# Reshaping a minibinder against a Verticillium barrel protein

The target was a stress responsive A/B barrel domain-containing protein from the fungus Verticillium, possibly just one domain of it. The starting design was a helical minibinder of 86 residues.

Target sequence: MTINRITLFKIAKDEDRATLLGFYKTMQQTALKDGKPYILGVKAGVAAPNPRDQGYTVAVQSTFASTEDMAFYDNECAGHAKLKAFVKTVHEGAMMVYFENALE

Starting design: SSKEAIERLFEIAEEAVRKGDYYKLVNTFDTVLDYAKKLKDPEIAVRAVERILKAADEAGVSNDRRFKEYFDVIQFMFALFLKSMQ

The predicted pose of the binder on its target:
Amino acid sequence: MTINRITLFKIAKDEDRATLLGFYKTMQQTALKDGKPYILGVKAGVAAPNPRDQGYTVAVQSTFASTEDMAFYDNECAGHAKLKAFVKTVHEGAMMVYFENALE
Amino acid sequence: SSKEAIERLFEIAEEAVRKGDYYKLVNTFDTVLDYAKKLKDPEIAVRAVERILKAADEAGVSNDRRFKEYFDVIQFMFALFLKSMQ
Repeated sequence: MTINRITLFKIAKDEDRATLLGFYKTMQQTALKDGKPYILGVKAGVAAPNPRDQGYTVAVQSTFASTEDMAFYDNECAGHAKLKAFVKTVHEGAMMVYFENALE
Repeated sequence: SSKEAIERLFEIAEEAVRKGDYYKLVNTFDTVLDYAKKLKDPEIAVRAVERILKAADEAGVSNDRRFKEYFDVIQFMFALFLKSMQ
């Protein structure tokens, strides 16, 4: 069952948001598990400002084939490790939730 | 002590290189950077990189694709760390 992941970041500077989006732009193609791409989808963008955004400025949607693949993404993926090293230096807050589609 | 904890981290990093456990190497280096930042001593990070490269040479993995992939992450982390010390 496909795992859906939502990640939001509070990133104040436009340049830092653009850099983070650059990491996500190539993540699906360049992140490899056993030499093969394993991430099913990545969408990310600068959050449109609105009264309910609570300060979040970048939103990411990603999908994985399994919790095992998502665990690899979090614990073993070199591409994600590099992204995490960068975002740690620029974010003022982050959140992540993941779920299986309950509407099917 | 901090000095003993840092030397232990260097030893863990060297062992990670010898075992080909490059994700552990990255996590260990991140901890070294935390110490270097708290102590305001960037030489700690420099010495860690030197120990990692020496261990890679001794293990014969300096040109291995997997090692180079994760060492690229380490170099990126080091560059970010140096910028943060400005």

All structures and effects on binding here were computed, so they are presumably sensible estimates, but nothing was measured.

The binder rested its second and fourth helices against a mostly helical patch of the target. From helix 2, Tyr23 hydrogen bonded to the target's Lys84 and Asp74 backbone while lying against its Asn75, Glu76 and Ala81. The binder's Asp30 and Asp34 formed salt bridges, pairings of opposite charges, with target Lys88.

From helix 4, Glu69 and Tyr70 touched target Ala78, Asp72 paired with target Lys82, and Val73, Phe76 and Leu80 laid a nonpolar stripe along the target. Each candidate was made from the best design so far, called the working design, and compared with it. Every swap was in the binder.

## Leu80→Phe

The first candidate, Leu80→Phe in helix 4, greatly reduced predicted binding. Leucine had rested against the target's Ala85, Phe86 and Thr89, whereas the new binder could not be placed reliably. Both side chains are nonpolar, so the trouble may have been the size and rigidity of the ring.

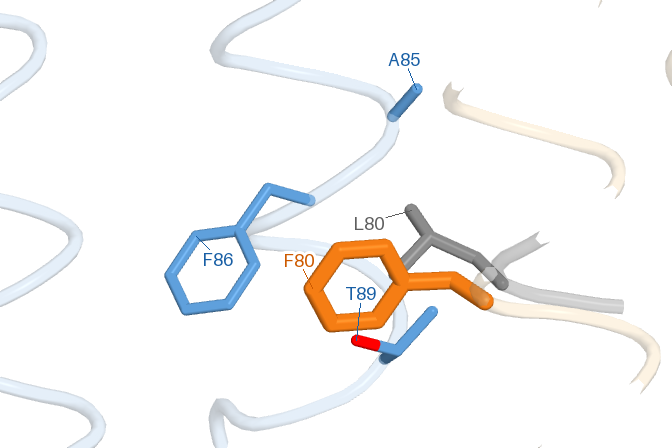
Leu80→Phe, with the old side chain in gray, the new one in orange, and target Ala85, Phe86 and Thr89 in blue. Only one of the repeated predictions is pictured each time, with dashes for its possible hydrogen bonds; the discussion ignores those that don't recur across predictions.

## Val73→Phe/Phe76→Trp

Enlarging two helix 4 residues with Val73→Phe/Phe76→Trp was expected to reduce affinity sharply. Val73 had fitted among the target's Ala78, Ala81 and Lys82, and Phe76 against its Phe23, Lys82 and Phe86. No dependable complex emerged afterwards. The added bulk may have held the helices apart, though neither swap could be blamed alone.

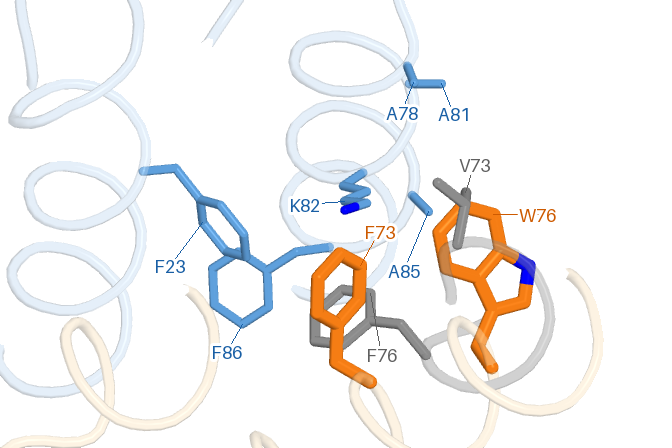
Val73→Phe/Phe76→Trp beside target Phe23, Ala78, Ala81, Lys82, Ala85 and Phe86.

## Met77→Lys

With Met77→Lys, also in helix 4, predicted binding fell steeply. Methionine had only grazed target Ala85, yet the swap left the binder's placement uncertain. That light contact explained little, but a charge next to the nonpolar stripe could be costly, since charged groups resist losing their surrounding water.

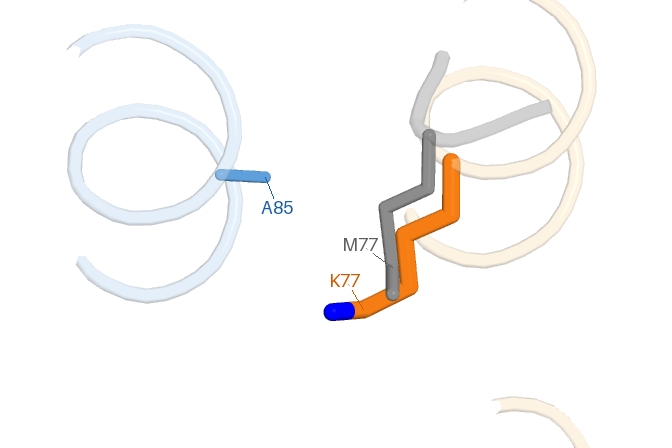
Met77→Lys shown with target Ala85.

## Tyr23→Leu/Asp72→Glu

Tyr23→Leu/Asp72→Glu changed helices 2 and 4 together, and predicted binding was reduced. Leucine has no hydroxyl; it lost tyrosine's hydrogen bonds and touched only target Asn75. Glutamate kept the charge of Asp72 on a longer side chain, but not the salt bridge to target Lys82.

Elsewhere, binder Glu69 lost contact with target Ala78, as did binder Leu80 with target Ala85. A new salt bridge from binder Arg66 to target Glu76 apparently did not compensate.

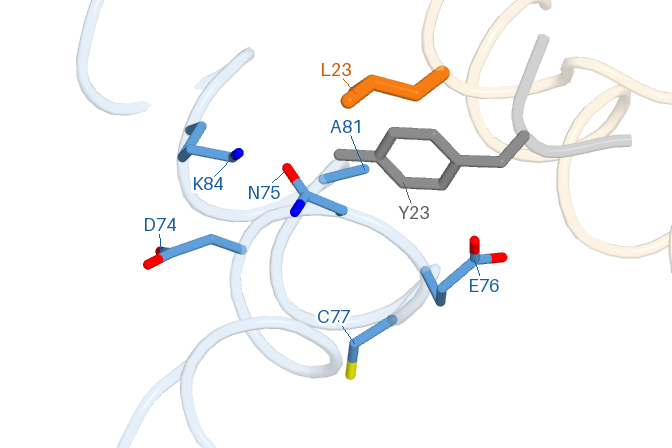
Tyr23→Leu among target Asp74, Asn75, Glu76, Cys77, Ala81 and Lys84.

## Glu69→Ile/Leu80→Glu

The next candidate, Glu69→Ile/Leu80→Glu, was expected to reduce affinity. Isoleucine only brushed target Ala78, where glutamate had sat firmly. At binder position 80, the new glutamate lost target Ala85 and hardly reached its Phe86 and Thr89. A charge probably suited that largely nonpolar patch poorly, although both swaps may have contributed.

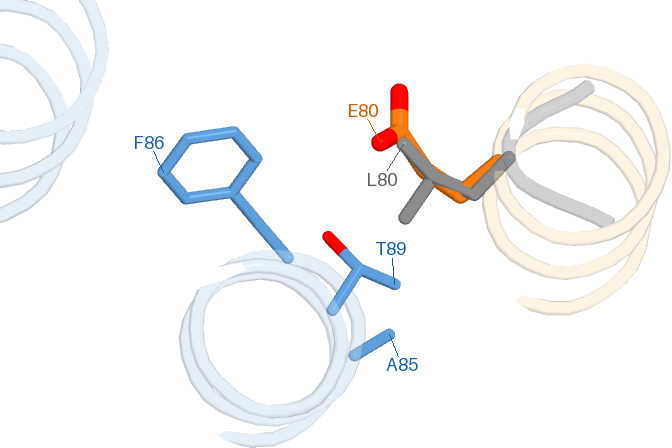
Leu80→Glu with target Ala85, Phe86 and Thr89.

## Asp34→Trp

Asp34→Trp in helix 2 left predicted binding essentially unchanged. The salt bridge to target Lys88 disappeared, and tryptophan found no lasting contact. The bridge may have been dispensable because binder Asp30 also paired with that lysine. The starting sequence remained the working design.

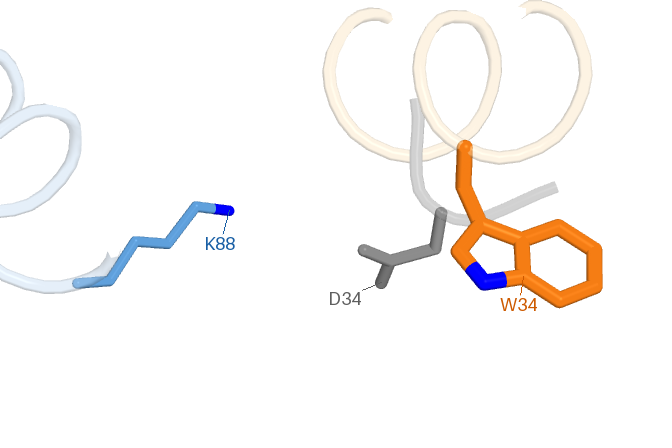
Asp34→Trp shown with target Lys88.

## Val73→Phe/Phe76→Tyr

A large drop in predicted affinity followed Val73→Phe/Phe76→Tyr. The original pair had covered the target around Ala81 and Lys82, but this candidate found no convincing position. Tyrosine adds only a hydroxyl to phenylalanine, which cast suspicion on the bulky Val73→Phe swap shared with the earlier pair. Burying that hydroxyl near the target's aromatic rings could also have been costly.

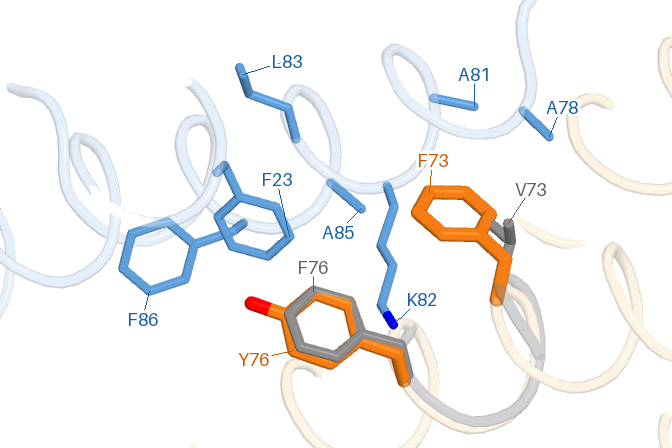
Val73→Phe/Phe76→Tyr laid onto the earlier design's pose, with target residues including Phe23, Ala78, Ala81, Lys82 and Phe86.

## Tyr70→Leu

Tyr70→Leu in helix 4 was expected to enhance affinity greatly. Tyrosine had touched target Ala78 and hydrogen bonded to the backbone of target Glu76. Leucine kept the Ala78 contact, while binder Arg66 took over hydrogen bonding to that backbone.

The smaller side chain may have made room for arginine, a good partner for an acidic part of the target. A lost hydrogen bond need not be a net loss when a neighbour can replace it. This candidate became the working design.

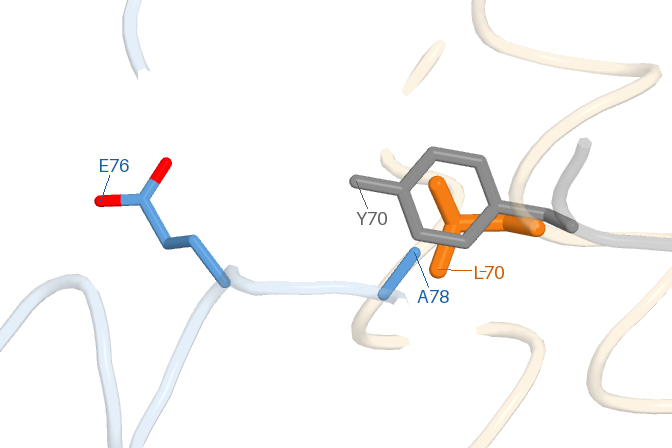
Tyr70→Leu beside target Glu76 and Ala78.

## Glu69→Lys/Phe76→Val

Predicted binding was strongly reduced by Glu69→Lys/Phe76→Val. In the working design, Glu69 lay against target Ala78, and Phe76 spanned the target's Phe23, Lys82, Ala85 and Phe86. The candidate had no trustworthy bound arrangement. Valine was probably too short to fill the ring's place, and the charge reversal may have added to the damage.

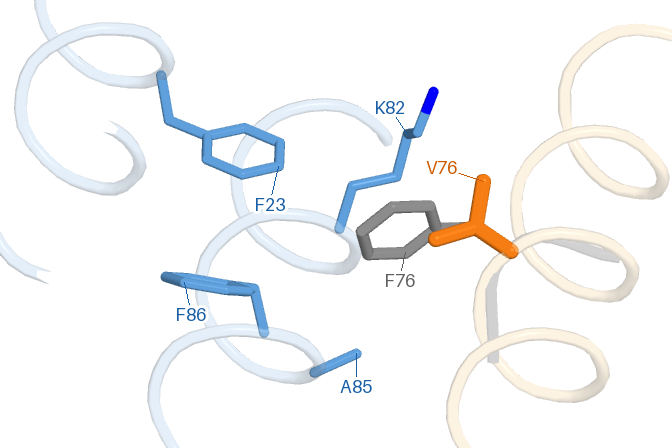
Phe76→Val laid onto the earlier design's pose, with target Phe23, Lys82, Ala85 and Phe86.

## Tyr23→Ile/Glu69→Ile

Introducing isoleucines through Tyr23→Ile/Glu69→Ile cut modelled affinity severely. The swaps removed the tyrosine that bonded to target Asp74 and Lys84 and the glutamate beside target Ala78, and the binder's position became unclear. Isoleucine offers neither a flat ring nor a hydroxyl, making the loss of tyrosine a plausible contributor.

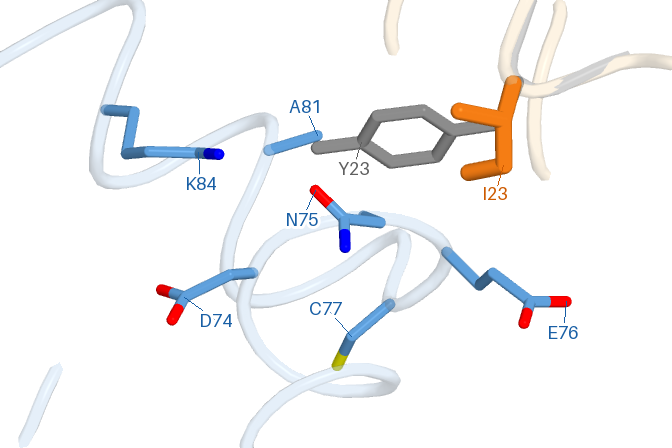
Tyr23→Ile overlaid on the earlier design's pose, near target Asp74 through Cys77, Ala81 and Lys84.

## Tyr23→Arg/Glu69→Asp

Tyr23→Arg/Glu69→Asp put charged residues at the same positions, and predicted binding was much reduced. No reliable complex was available for reading new contacts. Arginine can donate hydrogen bonds, but perhaps could not mimic the ring's fit against target Asn75, Glu76 and Ala81. The shorter aspartate may also have reached target Ala78 less well.

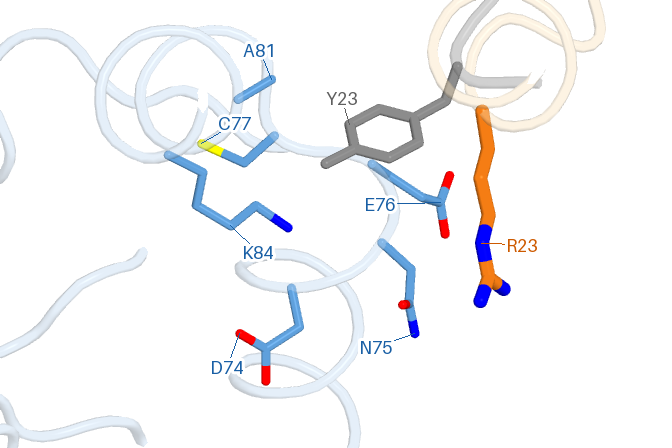
Tyr23→Arg overlaid on the earlier design's pose, near target Asp74 through Cys77, Ala81 and Lys84.

## Asp21→Lys/Lys37→Glu

Asp21→Lys/Lys37→Glu reversed one charge in a loop and another in helix 2, and predicted binding improved. Neither position touched the target consistently before or after, so their contacts did not explain the gain. A better distribution of charge over the binder was one possibility. Both swaps joined the working design.

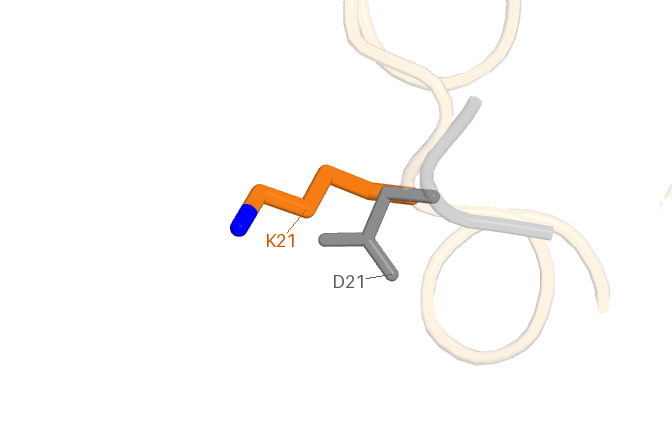
Asp21→Lys, with no target residue close enough to be drawn.

## Arg66→Tyr/Phe76→Ile

The helix 4 pair Arg66→Tyr/Phe76→Ile was expected to reduce affinity substantially. Tyrosine preserved arginine's hydrogen bond to the backbone of target Glu76 but, being neutral, lost the salt bridge arginine had by then formed with that residue. Isoleucine kept only target Lys82, giving up Phe23, Ala85 and Phe86.

The binder's Glu69 and Val73 also left target Ala78, and its Asp72 parted from target Lys82. Together, the swaps seemed to loosen much of the helix.

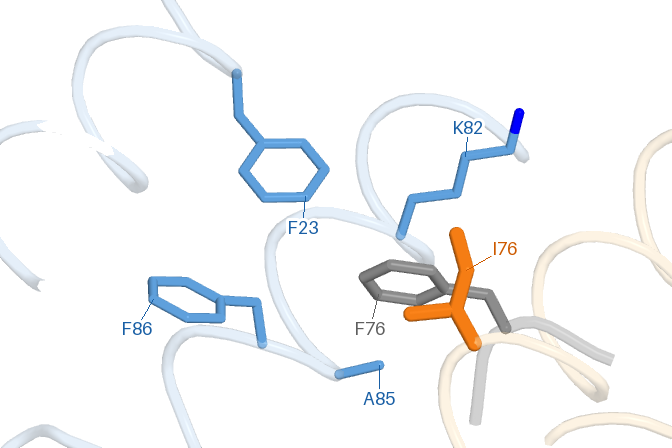
Phe76→Ile with target Phe23, Lys82, Ala85 and Phe86.

## Leu25→Ala/Arg65→Glu

Leu25→Ala/Arg65→Glu, in helices 2 and 4 respectively, was expected to enhance affinity. Neither the old nor the new residues made lasting contact with the target, and binder Leu70 even lost its contact with target Ala78. The interface therefore offered no clear reason, and the benefit may have been indirect. Both swaps were carried forward.

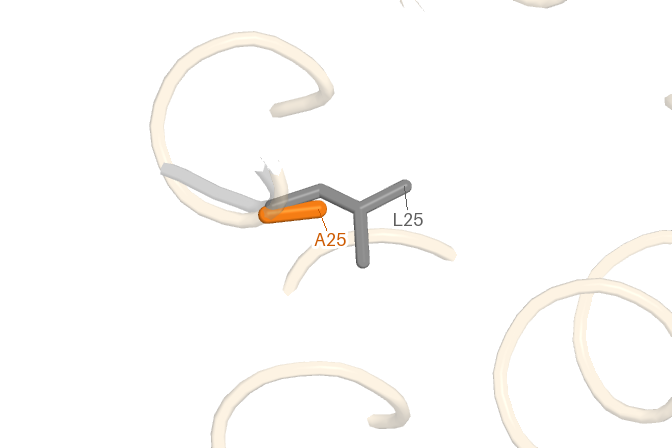
Leu25→Ala, with no target residue near enough to show.

## Arg66→Trp/Leu80→Ala

For Arg66→Trp/Leu80→Ala, predicted binding dropped a long way. Tryptophan lost arginine's hydrogen bond and salt bridge to target Glu76 and found no steady partner. Alanine touched target Thr89 instead of Ala85 and Phe86, and the binder sat differently on the target. Removing supports at both ends of the helix 4 contact may have let it shift.

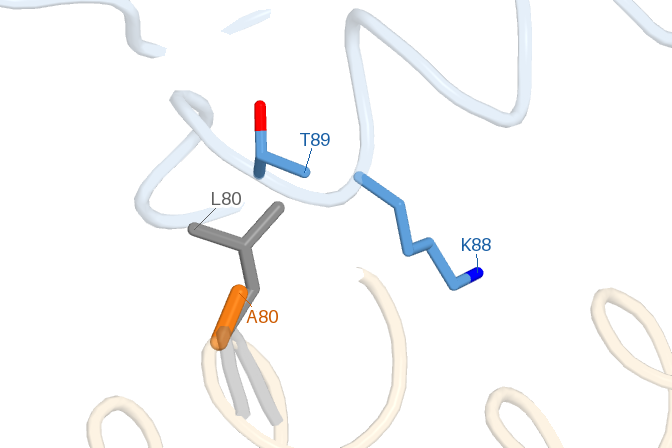
Leu80→Ala, with the old binder laid onto the new pose, beside target Lys88 and Thr89.

## Tyr23→Ile/Glu69→Leu

Computed affinity was far lower with Tyr23→Ile/Glu69→Leu. Isoleucine still touched target Asn75 and Glu76, but lost the Ala81 contact and the hydrogen bonds to Asp74 and Lys84. Binder Leu69 stayed against target Ala78, and binder Leu70 returned to it. The visible losses thus pointed toward the tyrosine swap, without isolating it.

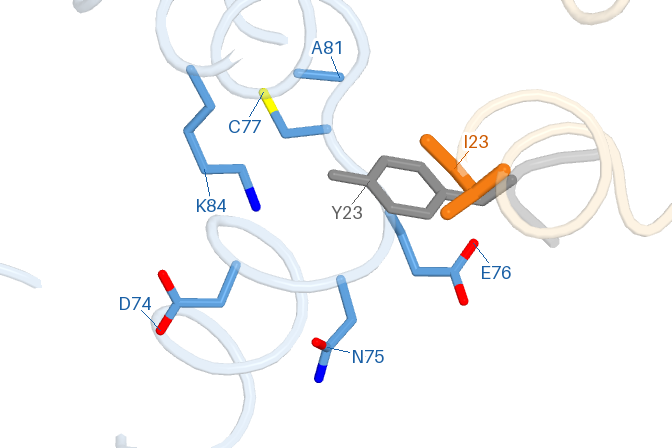
Tyr23→Ile among target Asp74 through Cys77, Ala81 and Lys84.

## Glu69→Phe/Phe76→Glu

Glu69→Phe/Phe76→Glu exchanged a charge and a ring along helix 4, greatly reducing predicted binding. The old contacts with target Ala78 and the patch around target Phe23 and Phe86 gave way to an unresolved placement. Glutamate was presumably a poor match for those nonpolar rings, even with target Lys82 nearby, though the new phenylalanine may also have interfered.

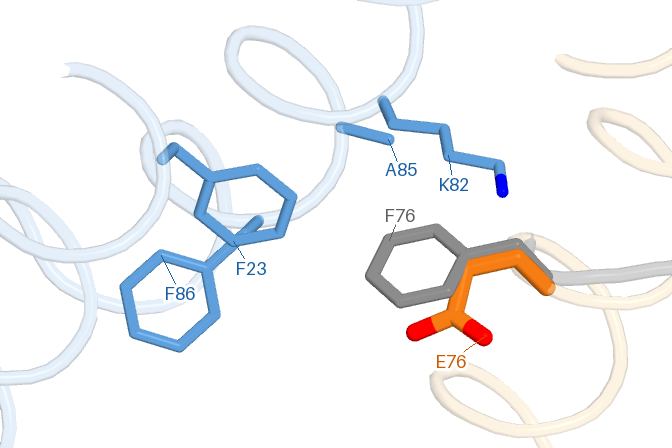
Phe76→Glu laid onto the earlier design's pose, with target Phe23, Lys82, Ala85 and Phe86.

## Tyr23→Asn

On its own, Tyr23→Asn was expected to reduce affinity sharply. Asparagine hydrogen bonded to the backbone of target Asn75 and touched target Glu76, but no longer reached the target's Asp74, Ala81 or Lys84. This single swap gave the clearest evidence for the tyrosine's importance. A polar group alone seemed insufficient without the reach and broad surface of the ring.

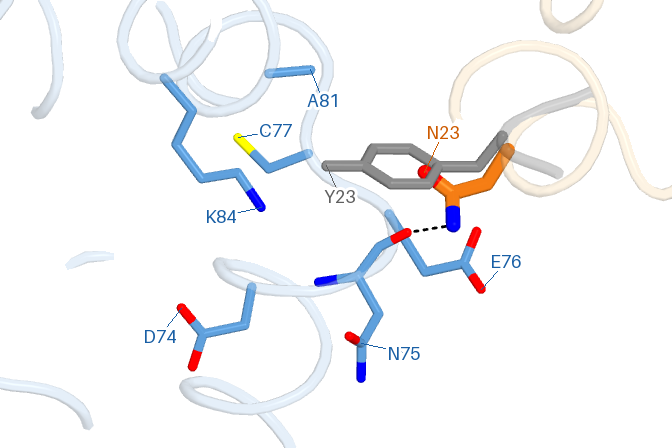
Tyr23→Asn among target Asp74 through Cys77, Ala81 and Lys84.

## Glu69→Tyr/Phe76→Gln

With Glu69→Tyr/Phe76→Gln, predicted binding was heavily reduced. The binder had no well-defined position, leaving its new contacts unknown. Flexible, polar glutamine probably could not replace a ring against target Phe23 and Phe86, while the effect of tyrosine near target Ala78 could not be separated out.

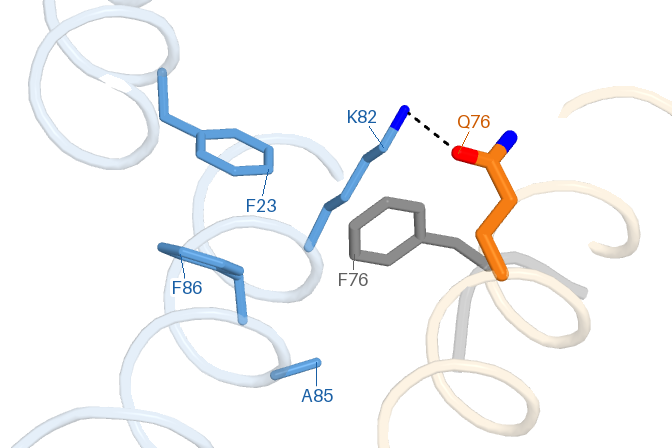
Phe76→Gln laid onto the earlier design's pose, with target Phe23, Lys82, Ala85 and Phe86.

## The final design

The best design overall carried Asp21→Lys/Leu25→Ala/Lys37→Glu/Arg65→Glu/Tyr70→Leu. Its predicted binding was greatly improved over the start, and its interface was modelled with confidence.

Final sequence: SSKEAIERLFEIAEEAVRKGKYYKAVNTFDTVLDYAEKLKDPEIAVRAVERILKAADEAGVSNDERFKELFDVIQFMFALFLKSMQ

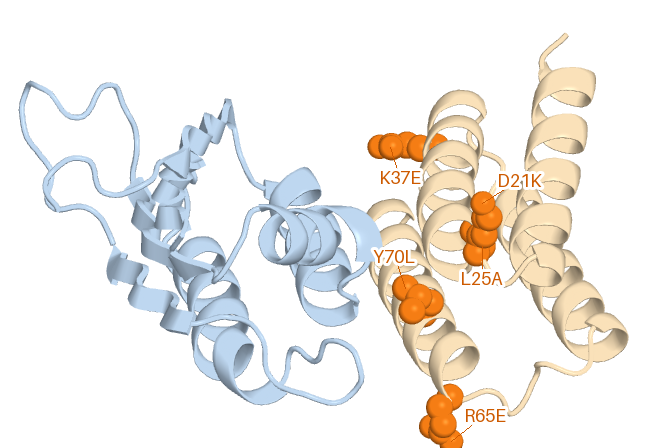
The final complex, with the target in pale blue, the binder in pale orange and side chains that differ from the start as orange spheres.

## What this target wants from a binder

The predictions favored two aromatic anchors. Binder Tyr23 combined a broad ring with hydrogen bonds to target Asp74 and Lys84, while binder Phe76 covered the target's Phe23, Lys82, Ala85 and Phe86. Every candidate replacing either had reduced predicted binding, although Phe76 was never changed alone. Around Phe76, the preferred side chains were nonpolar and modest in size: Val73, Met77 and Leu80.

At the edges, the favored design matched charges, with binder Arg66 against target Glu76, binder Asp72 against target Lys82, and binder Asp30 and Asp34 against target Lys88, though Asp34 appeared dispensable. Leucine was preferred to tyrosine at binder position 70, perhaps because it let Arg66 engage. Binder Glu69 stayed beside target Ala78, but its own contribution was never isolated.

The predictions argued against adding bulk or charge to the nonpolar stripe and against trimming either anchor. They favored preserving that core and seeking gains at its margin and at positions outside the interface.